Interviewer: How does a nanobody grip a largely helical surface where greasy side chains lie among charged and polar ones? That is the problem posed by this carboxymuconolactone decarboxylase family protein from Pseudomonas.

The target sequence is MRKQRTSQSRILNRHPVESLKHLIHLRASQINQCGFCVKMHTREAREANETNERLDRLIVWRHVSDFTSAERAALAWTDQLLSAFHRAITSGSTTTLTVMLAQEISTALKG

The starting nanobody is EVQLVESGGGLVQAGGSLRLSCVASGITLSTRPMAWYRQPPGNERDWVATILRYTSDAADSVKGRFTVSRDNAKNTLYLQMNSLEPEDTATYYCWDLLNEIWGQGTLVTVSS

Designer: It has to bury the greasy parts without stranding polar groups away from water. All structures and binding changes here are a computational model's predictions, not observations. Numbering runs sequentially along each chain, without an antibody scheme. Each design is compared with the reference, the best so far, which is initially the starting nanobody.

Interviewer: What happens with Tyr54→Phe in the binder's CDR2 loop and Leu97→Arg in CDR3?

Designer: The starting nanobody has no reliable pose, so neither old residue has known partners. The pair is predicted to be harmful. The pose stays uncertain, and I can't separate losing a hydroxyl from adding a charge.

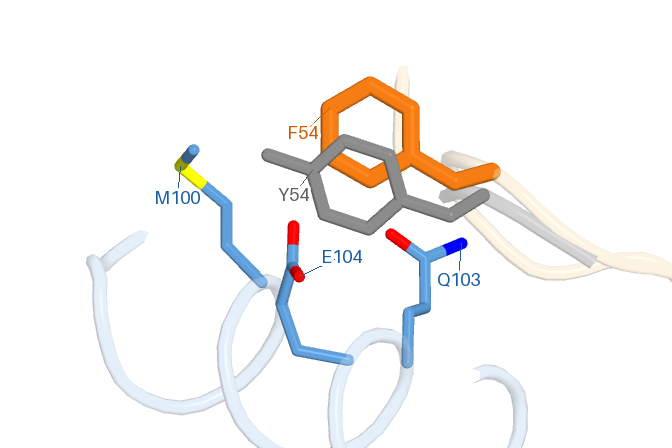
Tyr54→Phe near target Met100, Gln103 and Glu104, with the old binder laid onto the new pose, the old side chain gray, the new one orange and target residues blue. Throughout, dashed lines are the polar contacts of just the one model drawn; the discussion ignores those that don't recur across predictions.

Interviewer: And Leu52→Asn, making a CDR2 side chain polar?

Designer: Leu52 likewise has no assignable contacts. Predicted binding is weaker, and no trustworthy placement emerges to explain it.

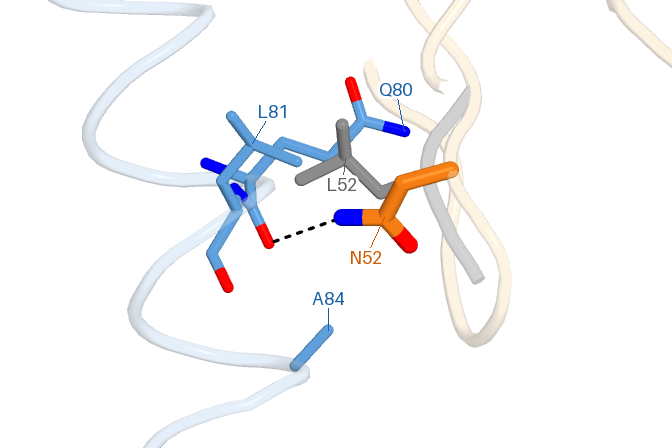
Leu52→Asn near target Gln80, Leu81 and Ala84, with the old binder laid onto the new pose.

Interviewer: Leu52→Ile keeps the greasiness but moves the branch toward the backbone. How does that fare?

Designer: Against the same unplaced leucine, it is disfavored by the calculation. Shape may matter, but the docking remains too doubtful to say.

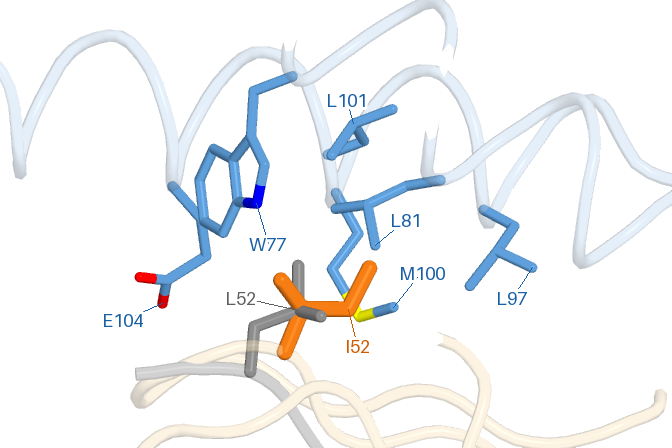
Leu52→Ile with target Trp77, Leu81, Leu97, Met100, Leu101 and Glu104.

Interviewer: What about a large aromatic ring, Leu52→Trp?

Designer: That is expected to reduce affinity. The binder still finds no definite position, so I can't point to a clash.

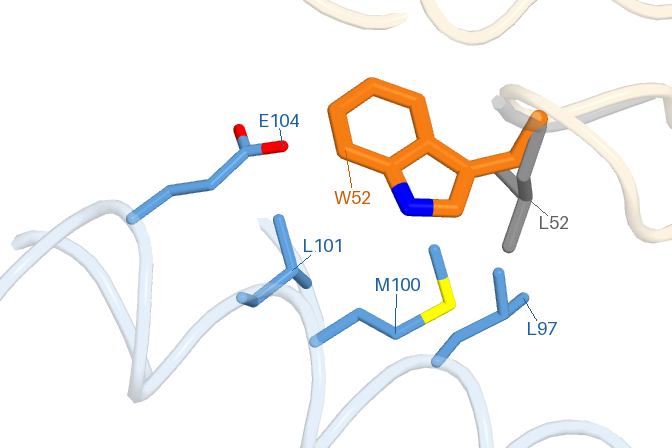
Leu52→Trp near target Leu97, Met100, Leu101 and Glu104, with the old binder laid onto the new pose.

Interviewer: Suppose two CDR2 residues shrink together, Leu52→Val and Ser56→Gly?

Designer: Neither has established partners beforehand. Together they are predicted to impair binding, and the unresolved complex offers no reason.

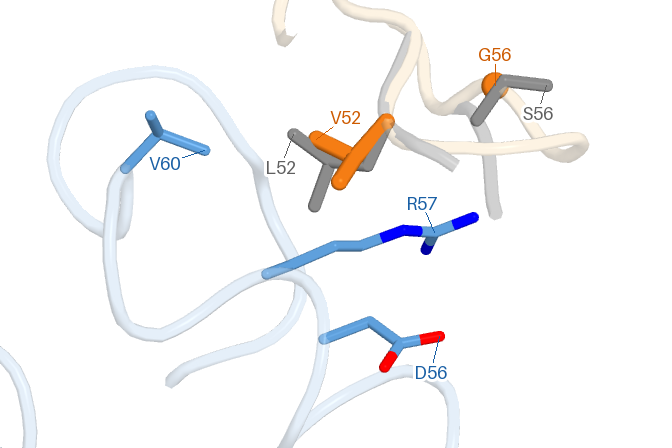
Leu52→Val and Ser56→Gly with target Asp56, Arg57 and Val60, the old binder laid onto the new pose.

Interviewer: What does removing a CDR3 charge with Glu100→Gln do?

Designer: The binder's Glu100 has no dependable contacts at this stage. The change is predicted to be harmful. The charge could be useful, though without a credible pose that is a guess.

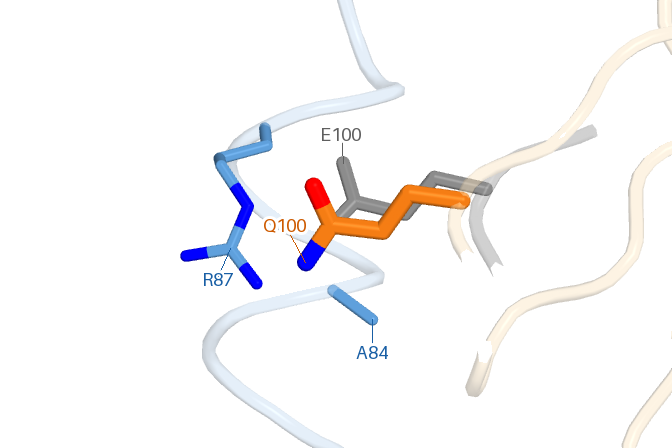
Glu100→Gln with target Ala84 and Arg87.

Interviewer: And removing one in CDR2, with Asp57→Gly?

Designer: The binder's Asp57 is equally unplaced. This change is predicted to improve binding, and the design becomes the reference. A pose now emerges, with Gly57 just brushing target Met100. So light a contact explains little. Glycine may let the loop bend differently, or it may remove a carboxylate that is costly to bury beside a greasy surface.

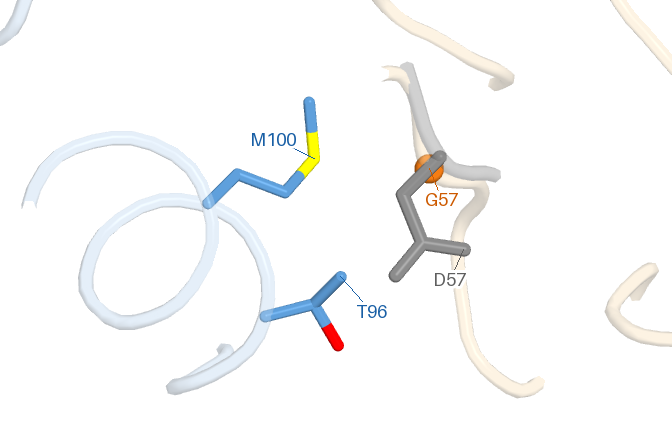
Asp57→Gly with target Thr96 and Met100.

Interviewer: With Gly57 in place, how does Leu52→Met do?

Designer: Leu52 now rests against target Met100 and Glu104. The change is predicted to be harmless, with no gain, so leucine stays. Met52 packs only against Glu104. A flexible hydrophobic chain of similar size seems an adequate substitute.

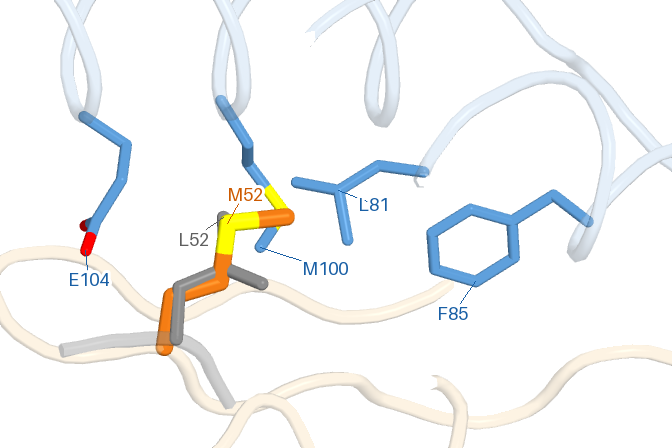
Leu52→Met with target Leu81, Phe85, Met100 and Glu104.

Interviewer: What about the much longer, charged side chain of Ser56→Arg?

Designer: The binder's Ser56 only grazes target Met100. Predicted binding is essentially unchanged, and the reference stands. Arginine makes the same faint contact, which suggests its charge stays mostly in solvent.

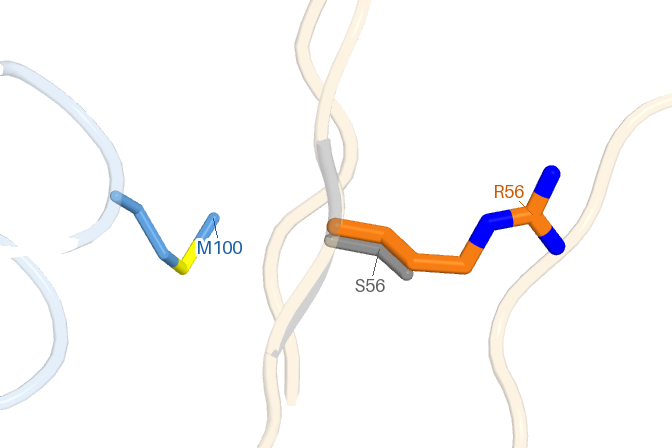
Ser56→Arg with target Met100.

Interviewer: In CDR3, what comes of Leu97→Val?

Designer: The binder's Leu97 lies against target Leu81 and Ala84. Valine is expected to enhance affinity and is carried forward. It keeps Leu81 and trades Ala84 for Phe85. The binder's Ala35 also reaches Phe85 and its Leu98 meets Gln80, while its Thr55 stops packing against Glu104. The shorter side chain probably lets the binder settle more snugly on this hydrophobic stretch.

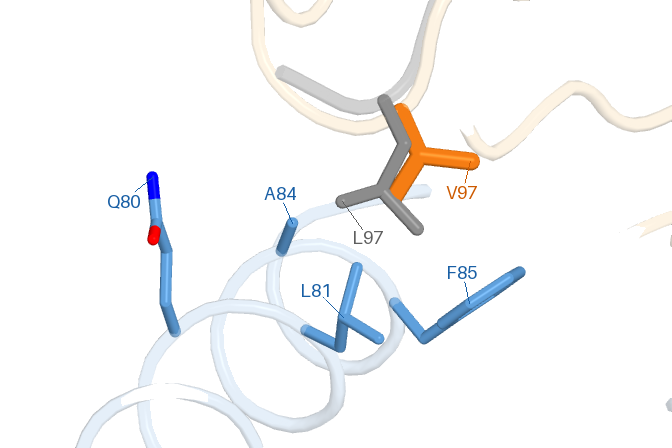
Leu97→Val with target Gln80, Leu81, Ala84 and Phe85.

Interviewer: Nearby, Trp95→Phe substitutes a smaller ring. What follows?

Designer: The binder's Trp95 spans target Ala84, Phe85 and Ala88. With phenylalanine, predicted binding is weaker. It reaches only Ala88, and the binder's Ala35 loses Phe85. Alanines leave shallow spaces on a helix, and tryptophan's double ring seems broad enough to cover both.

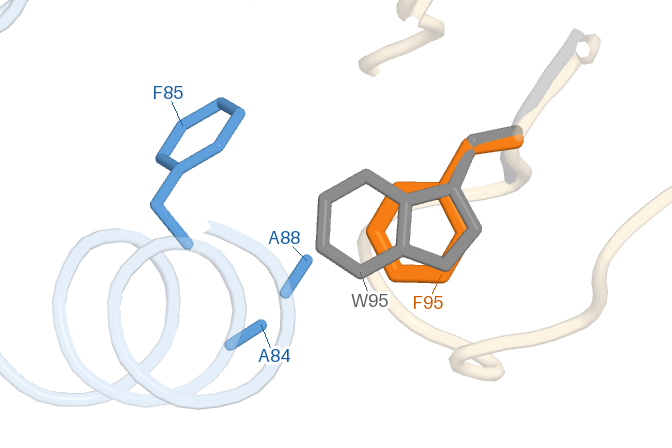
Trp95→Phe with target Ala84, Phe85 and Ala88.

Interviewer: How about Pro33→Thr in CDR1 together with Leu98→Arg in CDR3?

Designer: Pro33 sits against target Leu81, and Leu98 against target Gln80. The pair is strongly disfavored by the calculation. Thr33 merely skims Trp77 and Leu81, and Arg98 hardly reaches Gln80. Both swap nonpolar packing for more polar groups, and losing proline may loosen CDR1, but I can't divide the blame.

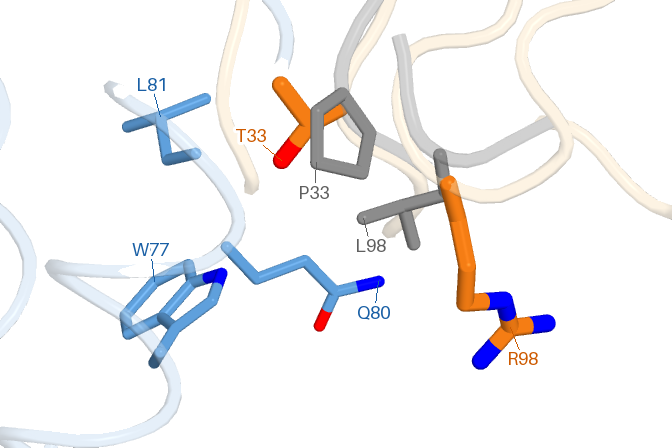
Pro33→Thr and Leu98→Arg with target Trp77, Gln80 and Leu81.

Interviewer: And Leu52→Tyr combined with Trp95→Ser?

Designer: Leu52 contacts target Met100 and Glu104, while Trp95 covers target Ala84, Phe85 and Ala88. Predicted binding is far weaker, and the binder no longer has a reliable pose. Serine presumably leaves the tryptophan's patch uncovered and tyrosine may crowd its neighbors, though this design isolates neither effect.

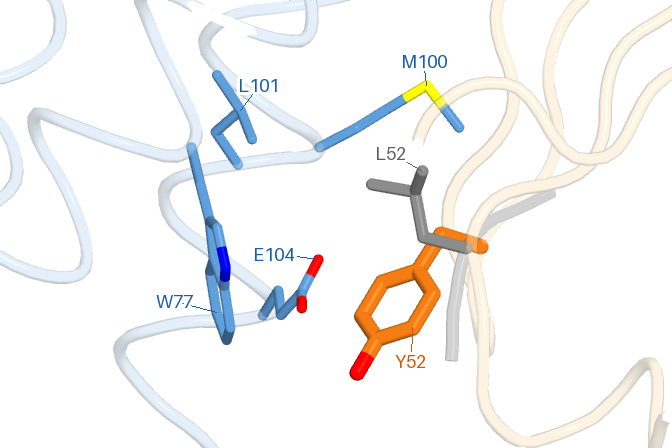
Leu52→Tyr, from the design also carrying Trp95→Ser, with target Trp77, Met100, Leu101 and Glu104.

Interviewer: What does enlarging a CDR2 ring with Tyr54→Trp do?

Designer: The binder's Tyr54 lies along target Glu104, Thr107 and Ala108, with a backbone hydrogen bond to Glu104. The calculation neither favors nor disfavors the change, so tyrosine remains. Tryptophan keeps all those contacts. Either ring apparently covers the available surface, and a backbone bond needs no particular side chain.

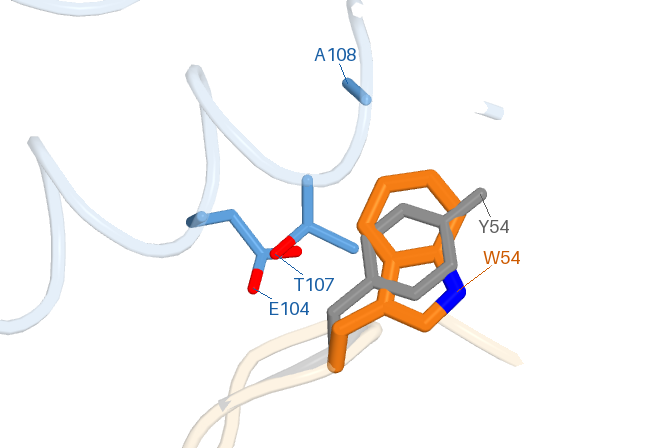
Tyr54→Trp with target Glu104, Thr107 and Ala108.

Interviewer: What if CDR3 turns more polar, with Trp95→Asn and Leu98→Asp?

Designer: Trp95 has its patch of target Ala84, Phe85 and Ala88, and Leu98 leans on target Gln80. The combination is expected to reduce affinity. Asn95 makes no lasting contact, while Asp98 hydrogen-bonds to Gln80 through both backbone and side chain. The binder's Ala35, Thr50 and Val97 all lose Phe85. Its framework gains contacts, with Tyr37 packing against Ile89, Glu44 bonding to Thr90, and Arg45 bonding to the backbone of Ala88. My reading is that the new hydrogen bonds don't repay the lost burial of Phe85.

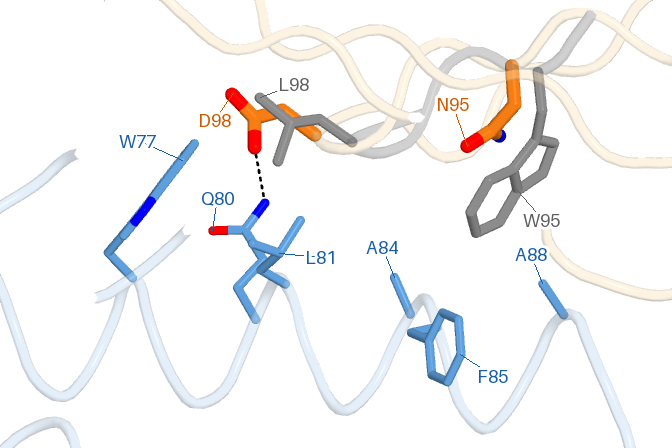
Trp95→Asn and Leu98→Asp with target Trp77, Gln80, Leu81, Ala84, Phe85 and Ala88.

Interviewer: Back in CDR2, how does Leu52→Met fare alongside Thr55→His?

Designer: Leu52 touches target Met100 and Glu104. Thr55 packs against target Gln103 and hydrogen-bonds to Glu104 through backbone and side chain. The pair is predicted to be helpful, and both changes enter the reference. Met52 holds leucine's contacts and adds Leu101, while His55 holds threonine's and adds Thr107. The binder's Thr50 does lose target Leu97, and its Val97 loses Leu81. Wider coverage of the helix around Glu104 is the likely reason. Methionine alone was neutral, which hints at histidine, but that was before Val97, so I can't credit either separately.

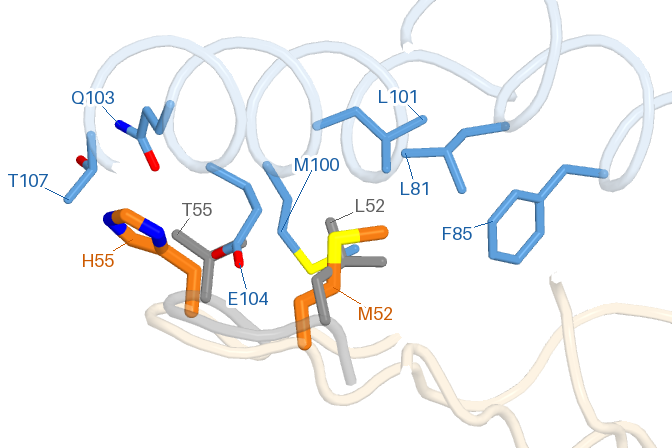
Leu52→Met and Thr55→His with target Leu81, Phe85, Met100, Leu101, Gln103, Glu104 and Thr107.

Interviewer: And Trp95→Met, which is hydrophobic but has no ring?

Designer: Trp95 still lies across target Ala84, Phe85 and Ala88. The change is predicted to impair binding severely. Met95 has no stable contact with the target, and the binder's Glu100 loses Ala84. New packing of the binder's Trp47 against Ser93 and its Leu98 against Leu81 doesn't appear to compensate. Greasiness alone seems insufficient here, since every replacement gives up the broad, rigid double ring.

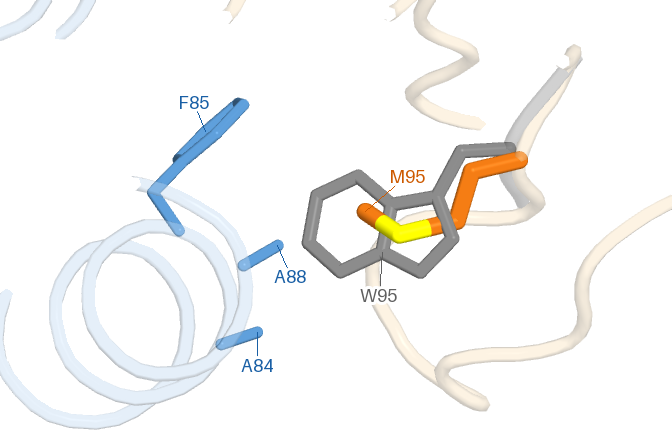
Trp95→Met with target Ala84, Phe85 and Ala88.

Interviewer: Which design comes out best overall?

Designer: The one carrying Leu52→Met, Thr55→His, Asp57→Gly and Leu97→Val. Its predicted binding is far stronger than the start's, and its interface is modelled with confidence.

Its sequence is EVQLVESGGGLVQAGGSLRLSCVASGITLSTRPMAWYRQPPGNERDWVATIMRYHSGAADSVKGRFTVSRDNAKNTLYLQMNSLEPEDTATYYCWDVLNEIWGQGTLVTVSS

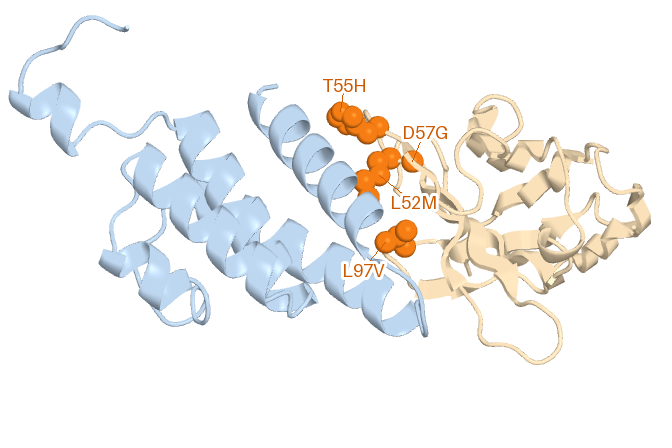
The whole final complex, with the target pale blue, the binder pale orange and side chains that differ from the start as orange spheres.

Interviewer: So what does this target want from a binder?

Designer: The predictions favor broad hydrophobic cover over target Ala84, Phe85 and Ala88. That means tryptophan at binder position 95 and a compact valine at 97, with the binder's Tyr37, Trp47 and Thr50 also gathered around Phe85.

Along the target helix from Met100 to Ala108, they favor methionine at binder position 52 paired with histidine at 55, and tyrosine or tryptophan at 54. Target Glu104 takes hydrogen bonds from the backbone of binder residues 53 to 55 and from the histidine's side chain. Glycine is preferred to aspartate at 57, while 56 accepts serine or arginine.

At the edges, the modelled binder has Leu98 against target Trp77 and Gln80, Glu100 in a salt bridge with target Arg87, and framework hydrogen bonds to target Thr90 and Thr96.

The predictions argue against shrinking the binder's Trp95, making its Pro33 and Leu98 polar together, or trading the packing around target Phe85 for peripheral hydrogen bonds.